The target was large ribosomal subunit protein bL9.

Target sequence: MKVILRSDVNGVGKRGDVCDVADGYARNYLMPKGLAMKATAGAGSQAMAMRRSRDAKDATARAAATAIASKLVPTRISIAVRAGAEGKLFGSVTTTDIVEAVEAQTGIELDRRQLHLTEPIRTVGEHSVAARLHPEVEFPISLDIVAQ

Starting minibinder sequence: DIEEYRRRLDELMELAAESGVPPEEYQRIRKNFELLLEQMEKARKKGNEDAYRRLARFFSEKIKEYEKKLESQ

The two are predicted to dock like this:
Amino acid sequence: MKVILRSDVNGVGKRGDVCDVADGYARNYLMPKGLAMKATAGAGSQAMAMRRSRDAKDATARAAATAIASKLVPTRISIAVRAGAEGKLFGSVTTTDIVEAVEAQTGIELDRRQLHLTEPIRTVGEHSVAARLHPEVEFPISLDIVAQ
Amino acid sequence: DIEEYRRRLDELMELAAESGVPPEEYQRIRKNFELLLEQMEKARKKGNEDAYRRLARFFSEKIKEYEKKLESQ
Repeated sequence: MKVILRSDVNGVGKRGDVCDVADGYARNYLMPKGLAMKATAGAGSQAMAMRRSRDAKDATARAAATAIASKLVPTRISIAVRAGAEGKLFGSVTTTDIVEAVEAQTGIELDRRQLHLTEPIRTVGEHSVAARLHPEVEFPISLDIVAQ
Repeated sequence: DIEEYRRRLDELMELAAESGVPPEEYQRIRKNFELLLEQMEKARKKGNEDAYRRLARFFSEKIKEYEKKLESQ
């Protein structure tokens, strides 16, 4: 039986896909759960509308993430910290510290889980942190760690 | 130059396809690298060589990271 998915279904497909599935699976699981509908002559228009809605939401999220990337990539974020000998910090700079500095200096609110540090920052100077705001939008944030 | 980074990206995508990576996965990765190339072009046009170098370094690091993933489990 051919069905149109109303939601993403693991092992079957994504919302808006036309799939060929076992009749019993469609009639006893997918359709009663609202996860799929029968692929009739009129259902093709509904499948296209669902795909357009999905694609529009993703495009909006990606565009918002891209706009933030365009603002942050050319910006250098300064973080003043206490340092000892040879530019070594007494502690470290964490993703939480970076989120706070970005908001204070740009007004942009990030979630610390969107940042990925390979290792905690323990020295003064230039550093970089990767930000991923969308599966297709990952970019570096430039940090300038300065001694107080 | 930017065209050299594009060639590296194309080579990586060919390697990913040959390694059996699903098109949906490596196309998502390609879109991310294309964003970085666009930012590099913008930085070059504005004369921001510092941003260009930072982006190029990040691009190269991510290429190598993905190459290692394709070679290892």

All structures and binding outcomes described here were predicted by computation, and none was measured in an assay.

The first candidate, E24Y/N32R/R54M/K62H, was predicted to associate with the target far less readily than the starting design, which remained the current lead. Binder Glu24 and Lys62 had formed salt bridges with target Lys14 and Glu138, respectively. Binder Asn32 had hydrogen-bonded to the target backbone at Glu136 and Glu138, and binder Arg54 to that at Val73. The candidate could not be placed reliably, so disruption of these polar contacts was only a plausible explanation.

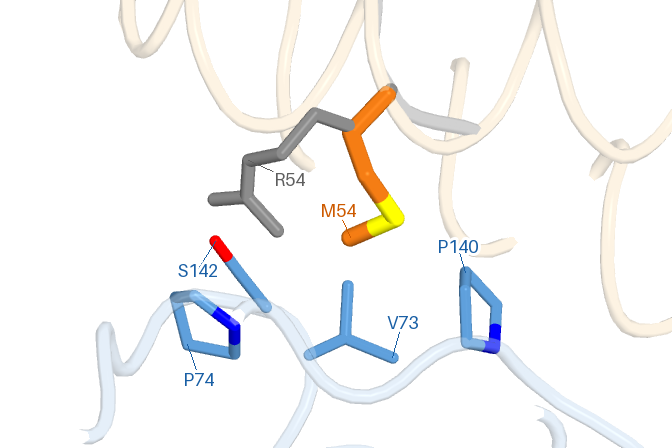
R54M overlaid on the earlier pose, with the old side chain in gray, the new one in orange, and target Val73, Pro74, Pro140 and Ser142 in blue. Dashes in these pictures mark polar contacts in a single prediction; a bond that most other predictions lack is treated as absent in the text.

With Q39L/L55Y/K62L included, the binder was expected to underperform the current lead by a wide margin, and no dependable complex emerged. Leucine could reproduce neither the hydrogen bond from binder Gln39 to target Ser70 nor the salt bridge from binder Lys62 to target Glu138. Tyrosine may also have been too bulky where binder Leu55 had rested against target Val73 and Pro140.

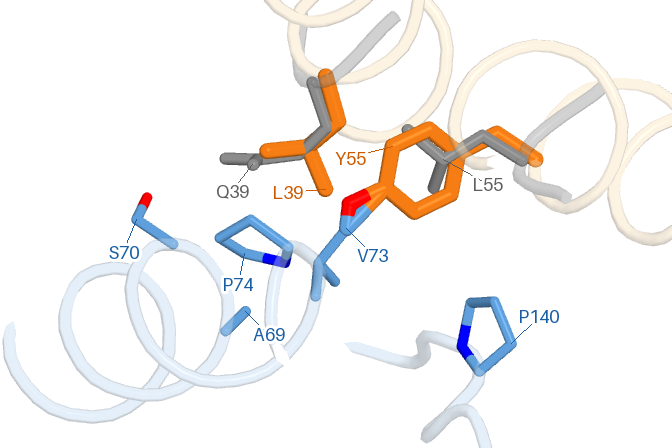
L55Y and Q39L beside target Ala69, Ser70, Val73 and Pro140.

L36K/D50Y/R54K/F58Y was computed to be strongly destabilizing for binding, leaving the binder's position uncertain. In the current lead, binder Leu36 lay against target Phe139, and binder Phe58 covered target Ala130, Glu138, Phe139 and Pro140. A new charge and a hydroxyl may have suited this largely nonpolar patch poorly. The mutations also removed binder Asp50, the salt-bridge partner of target Arg76, and shortened the side chain that had reached the target Val73 backbone.

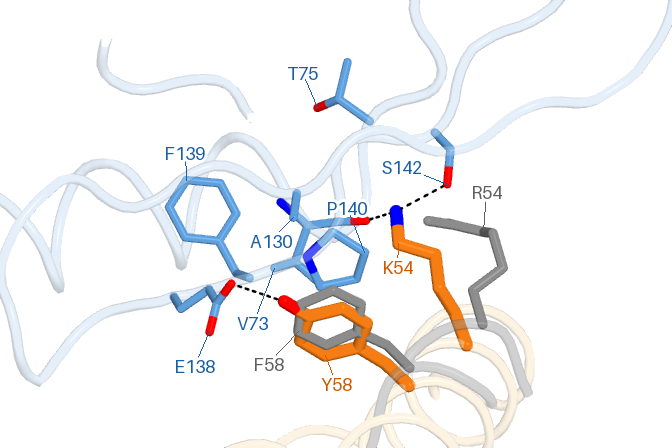
R54K and F58Y with target Val73, Ala130, Phe139 and Pro140.

When the binder took on E14Q/K31R/N32Q, its predicted engagement with the target was enhanced, and this candidate became the current lead. In binder helix 2, Arg31 kept the lysine's packing and salt bridge with target Glu136 and added a backbone hydrogen bond to target Arg62. Binder Gln32 still packed against target Glu136 but exchanged the asparagine's bonds to the target backbone for a hydrogen bond to Glu138. Binder position 14 made no persistent contact in either form, and binder Arg28 lost its packing against target Pro135. Longer polar side chains may have suited this acidic stretch, although no mutation was tested alone.

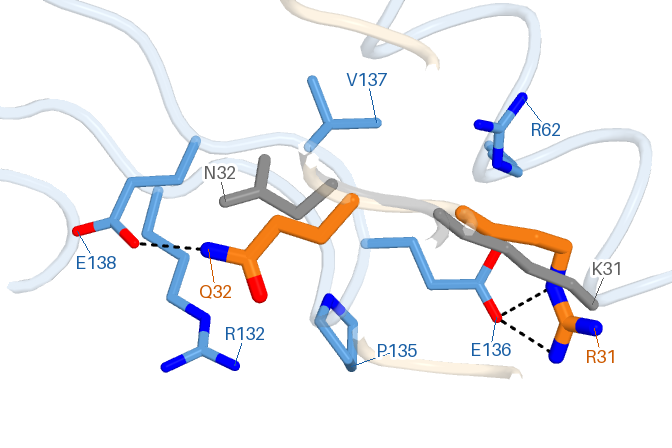
N32Q and K31R with target Arg62, Pro135, Glu136 and Glu138.

The R31Y/L35R/N48Y/R54A candidate was modelled as associating much less readily than the current lead, with no trustworthy bound arrangement. It put a charge where binder Leu35 had packed against target Thr66 and Val137, and it removed the arginines that had engaged target Glu136 and the Val73 backbone. Any of these could have been costly. Binder Asn48, in a loop, had only grazed target Pro74.

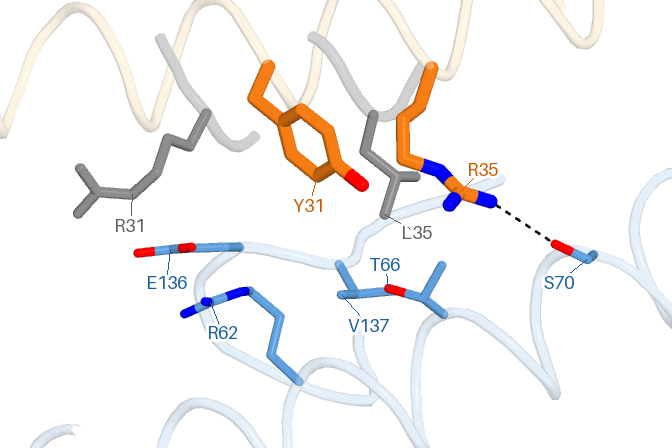
L35R and R31Y near target Arg62, Thr66, Glu136 and Val137.

Carrying R31K/L36F/D50N/K62R, the binder was predicted to fall far short of the current lead. Although fairly conservative, the mutations neutralized the partner of target Arg76, enlarged the side chain against target Phe139, and reshaped the basic groups facing target Glu136 and Glu138. Lys31 had been compatible with the starting complex, which suggested that the other changes or their combination mattered more, but no reliable structure was available to check this.

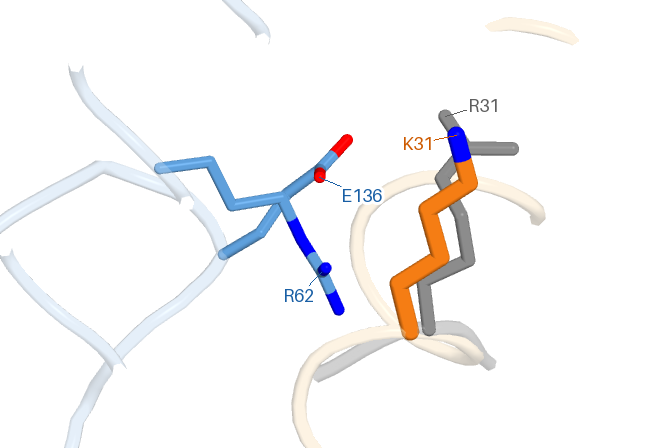
R31K beside target Arg62 and Glu136.

For L35I/D50R/L55A, the computed effect on binding was destabilizing. Binder Ile35 only brushed target Thr66, Glu136 and Val137, and binder Ala55 scarcely reached target Val73 and Pro140. Binder Arg50 gained a salt bridge with target Glu126 but lay against the like-charged target Arg76. Elsewhere, binder Arg54 lost its hold on target Val73 and Ser142, and binder Arg31 came near the positive charge of target Arg62. New packing of binder Gln39 against target Ser70 and Val73 apparently did not make up for the looser fit.

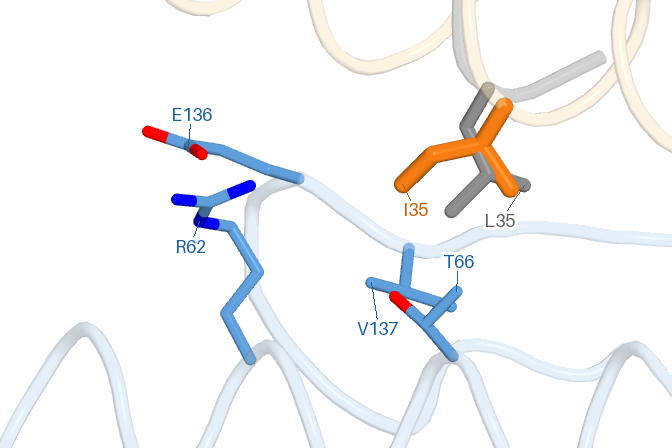
L35I with target Arg62, Thr66, Glu136 and Val137.

Introducing E25T/F33L/K42R/L70I improved the modelled engagement, and the candidate was carried forward as the current lead. Binder Lys42, in helix 2, had made only glancing contact with target Ser70, whereas Arg42 hydrogen-bonded to it, plausibly because arginine reaches farther and offers more donor groups. Binder positions 25, 33 and 70 had no sustained target contact before or after. They could still have influenced the binder's own helices, so the gain could not be assigned to Arg42 alone.

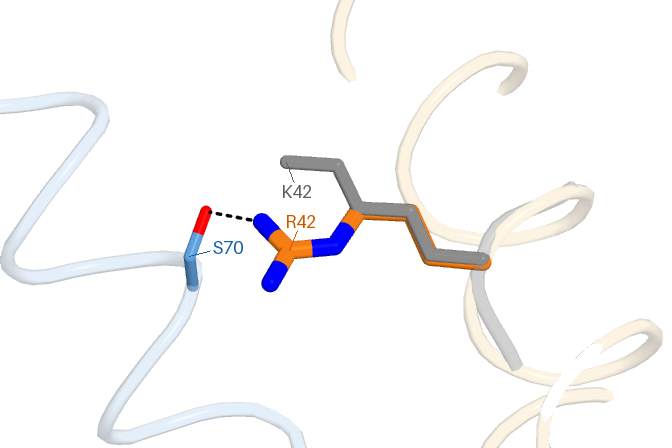
K42R beside target Ser70.

The L35G/N48D/A51R candidate was expected to associate far less readily than the current lead, and its placement was unresolved. Glycine removed the side chain with which binder Leu35 had covered target Thr66 and Val137, and it also tends to weaken helices. Binder Asn48 and Ala51 had lightly touched target Pro74 and Val73, respectively, and there may have been too little room for arginine in place of the alanine.

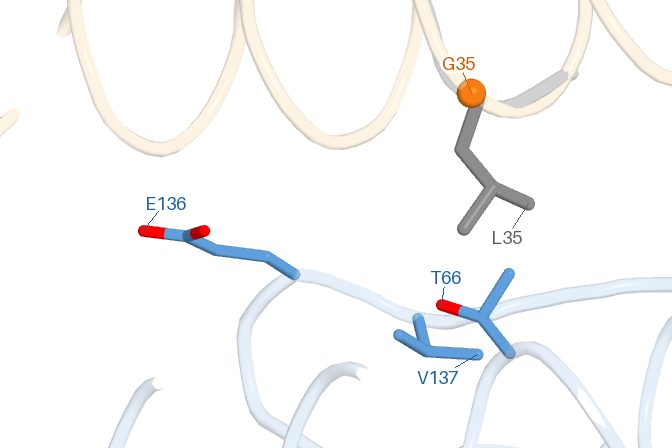
L35G overlaid on the earlier pose, with target Thr66, Glu136 and Val137.

With Q32K/L35A/R54Q present, the binder was predicted to trail the current lead by a large margin. Binder Lys32 formed a salt bridge with target Glu138 but lacked the hydrogen bond to the target Pro135 backbone that Gln32 made in the current lead. Binder Gln54 packed against target Pro140 and bonded to target Ser142 instead of the Val73 backbone. Binder Ala35 lost contact with target Thr66 and Val137. The new contacts thus appeared to be poor substitutes for the leucine packing and backbone bonds.

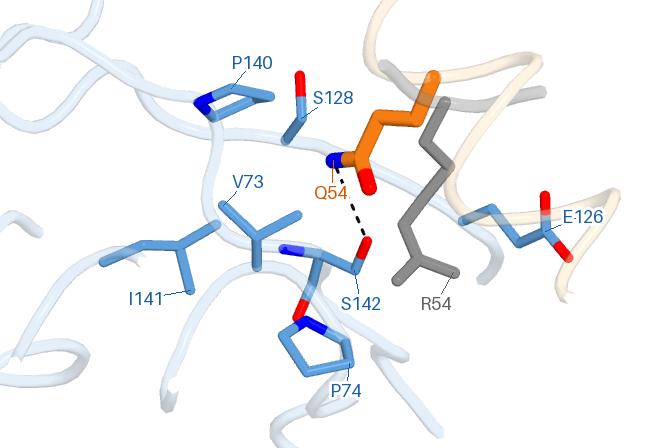
R54Q with target Val73, Pro140 and Ser142.

L35F/L36Y/R42Q/R54F was modelled as severely destabilizing for binding and gave no credible complex. Aromatic rings replaced the binder leucines that had fitted against target Thr66, Val137 and Phe139, possibly crowding the interface. Binder Phe54 had no side-chain donor for the target Val73 backbone, and binder Gln42 may have been too short to reach target Ser70.

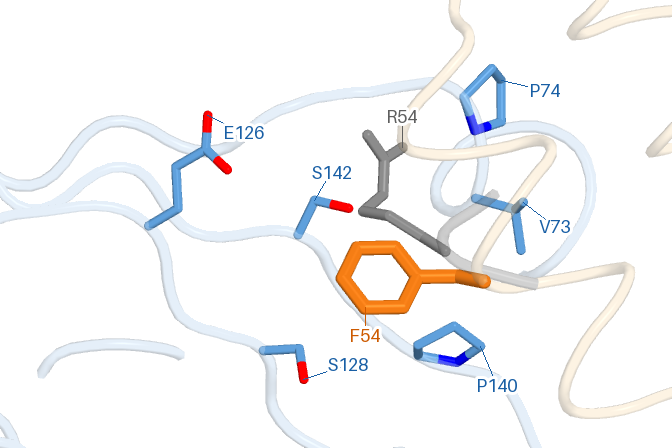
R54F near target Val73, Pro74, Pro140 and Ser142.

When the binder acquired E18A/R44E/K64V, its predicted engagement was essentially preserved, and the current lead was retained. These positions lay in binder helices 1, 2 and 3, respectively, and none contacted the target consistently before or after mutation. This probably explained why even a charge reversal was tolerated.

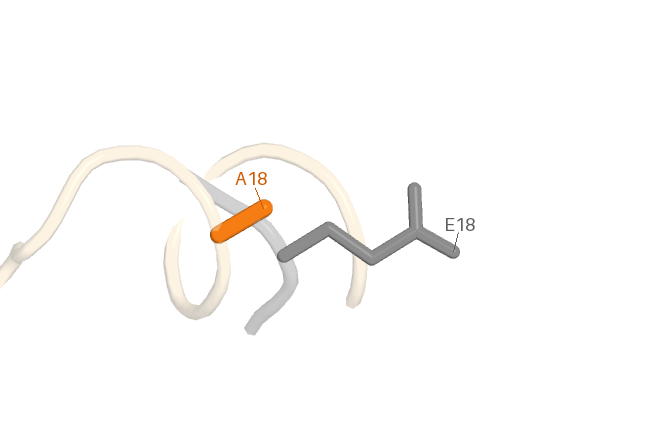
E18A, with no target residue close enough to be drawn.

The R28H/N48G/F58M candidate was computed to associate much less readily than the current lead, and it shifted on the target. Binder Met58 lay against target Tyr25 instead of the patch around Phe139. Binder His28 and Gly48 left target Glu136 and Pro74 and merely skimmed target Asp23 and Asn10. Binder Leu36 and Arg54 also lost their contacts with target Phe139 and Val73. The move suggested that at least one replaced residue, perhaps the broadly packed Phe58, had helped to position the binder.

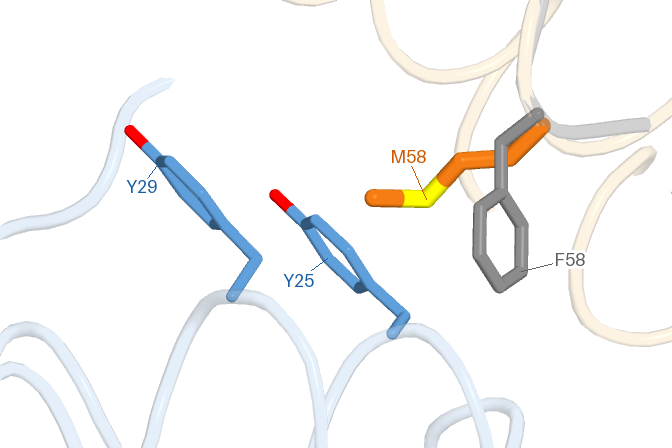
F58M with target Tyr25 and Tyr29, the old binder overlaid on the new pose.

A binder containing L36A/R54M/F58L was expected to perform far below the current lead. The mutations shrank the side chains that had packed against target Phe139 from binder helices 2 and 3, and they removed the group that had bonded to the target Val73 backbone. Reduced coverage of this surface was a reasonable inference, but the new contacts could not be established.

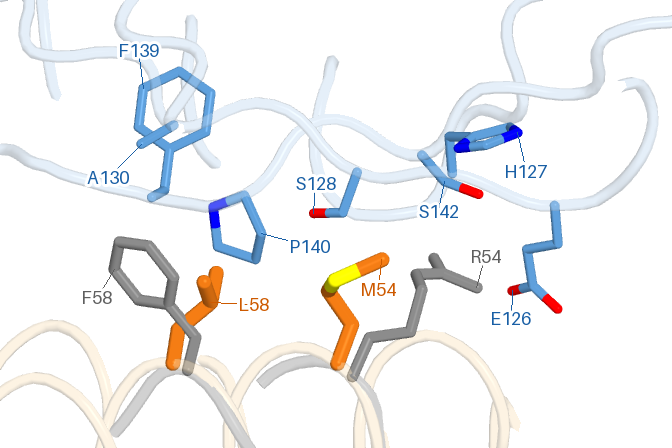
R54M and F58L overlaid on the earlier pose, with target Ala130, Phe139, Pro140 and Ser142.

For R28Q/R31K/Q32L/Q39H, the prediction was a large destabilization of binding, with no well-defined pose. Binder Arg28, Arg31 and Gln32 had all gathered around target Glu136. The mutations reduced the positive charge there and placed a nonpolar side chain where glutamine had bonded to the target Pro135 backbone, probably a poor match for an acidic loop. Histidine may also have disturbed the bond from binder Gln39 to target Ser70.

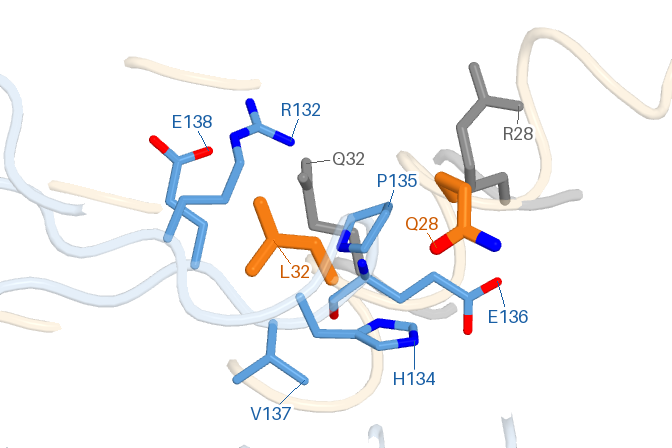
Q32L and R28Q overlaid on the earlier pose, with target Pro135, Glu136 and Glu138.

Taking on Q39L/N48D/E71R left the binder's modelled engagement about the same, and the mutations were not kept. Binder Leu39 gave up the hydrogen bond to target Ser70 for faint contacts with target Ala69, Ser70 and Val73, while binder Leu35 lost its packing against target Thr66. Binder Asp48 still grazed target Pro74, and binder position 71 remained without steady contact. The Gln39 hydrogen bond therefore appeared dispensable in this setting.

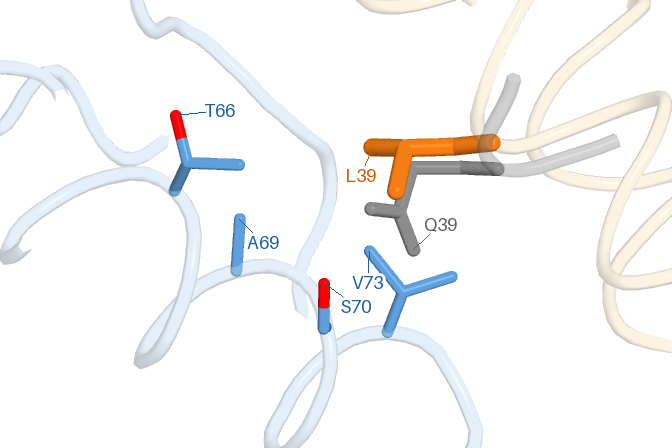
Q39L with target Thr66, Ala69, Ser70 and Val73.

The R28A/R31S/L36R/F58L candidate was predicted to associate far less readily than the current lead and could not be positioned with confidence. Small residues replaced the binder arginines that had flanked target Glu136, removing the charge needed for the salt bridge. Target Phe139 was meanwhile offered a charged side chain and a smaller nonpolar one in place of binder Leu36 and Phe58. Either region could have accounted for the loss.

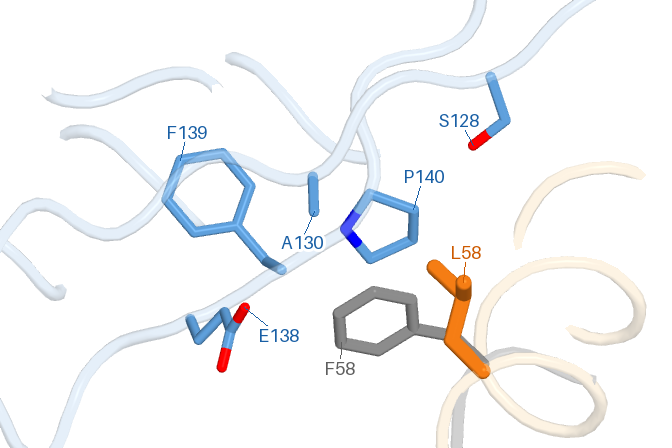
F58L overlaid on the earlier pose, with target Ala130, Glu138, Phe139 and Pro140.

With R31Q/Q32M/R54N/F58L in place, the binder was computed to lag far behind the current lead. Binder Gln31 could not form a salt bridge with target Glu136, and binder Met32 had no side-chain donor for the target Pro135 backbone. Binder Asn54 and Leu58 offered less reach toward target Val73 and less surface for the patch around target Phe139. These explanations remained tentative because the bound geometry was uncertain.

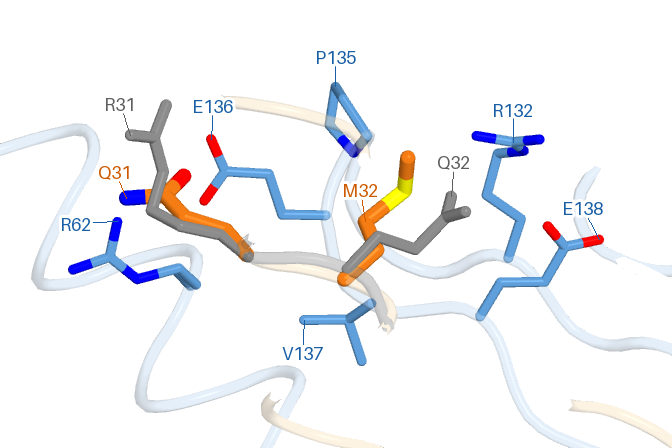
Q32M and R31Q overlaid on the earlier pose, with target Arg62, Pro135, Glu136 and Glu138.

R31D/L36Q/N48E/D50N was predicted to be strongly destabilizing for binding relative to the current lead. Binder Asp31 stayed against target Glu136, turning a salt bridge into a probably repulsive pairing. Binder Gln36 left target Phe139 and only brushed target Glu138, binder Asn50 lost the salt bridge with target Arg76, and binder Glu48 remained in marginal contact with target Pro74. The contacts of binder Leu35 with target Thr66 and binder Gln39 with target Ser70 also disappeared.

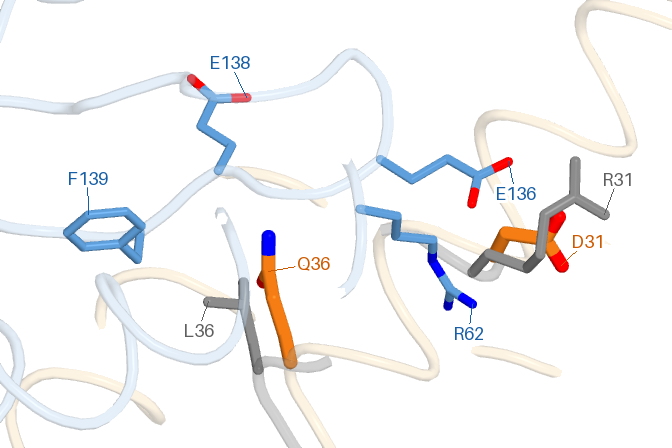
R31D and L36Q with target Arg62, Glu136, Glu138 and Phe139.

The best design overall combined E14Q/K31R/N32Q with E25T/F33L/K42R/L70I. It was predicted to bind better than the starting design, and its interface was modelled with confidence.

Final sequence: DIEEYRRRLDELMQLAAESGVPPETYQRIRRQLELLLEQMERARKKGNEDAYRRLARFFSEKIKEYEKKIESQ

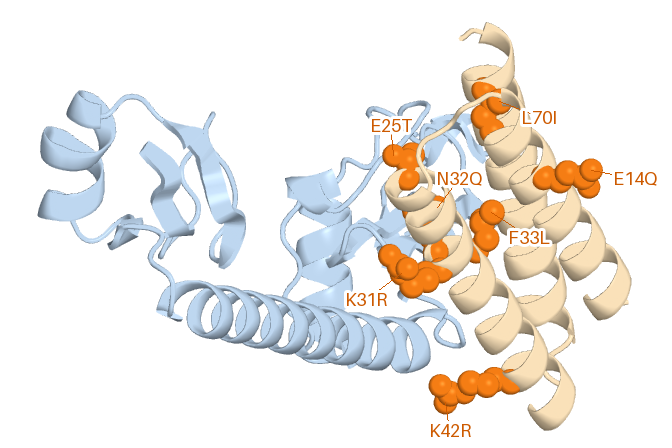
The whole final complex, with the target in pale blue, the binder in pale orange, and side chains that differ from the start as orange spheres.

Taken together, the predictions favored a closely fitted nonpolar center on binder helices 2 and 3. Binder Leu35 lay against target Thr66 and Val137, binder Leu36 against target Phe139, binder Leu55 against target Val73 and Pro140, and binder Phe58 across target Ala130 and Glu138 through Pro140. Every candidate that altered one of these residues had weaker predicted binding, although each also carried other mutations.

Around that center, the predictions favored complementary charges and long hydrogen-bonding side chains. These were binder Arg28, Arg31 and Gln32 at the target loop containing Glu136, binder Arg42 at target Ser70, binder Asp50 opposite target Arg76, binder Arg54 at the target Val73 backbone, and binder Lys62 opposite target Glu138. Binder positions 39 and 48 and several positions outside the interface tolerated some change. The predictions disfavored combinations that resized or reshaped the central side chains, made them polar or charged, replaced binder Arg54, or turned the salt bridges with target Glu136 or Arg76 into like-charge pairs.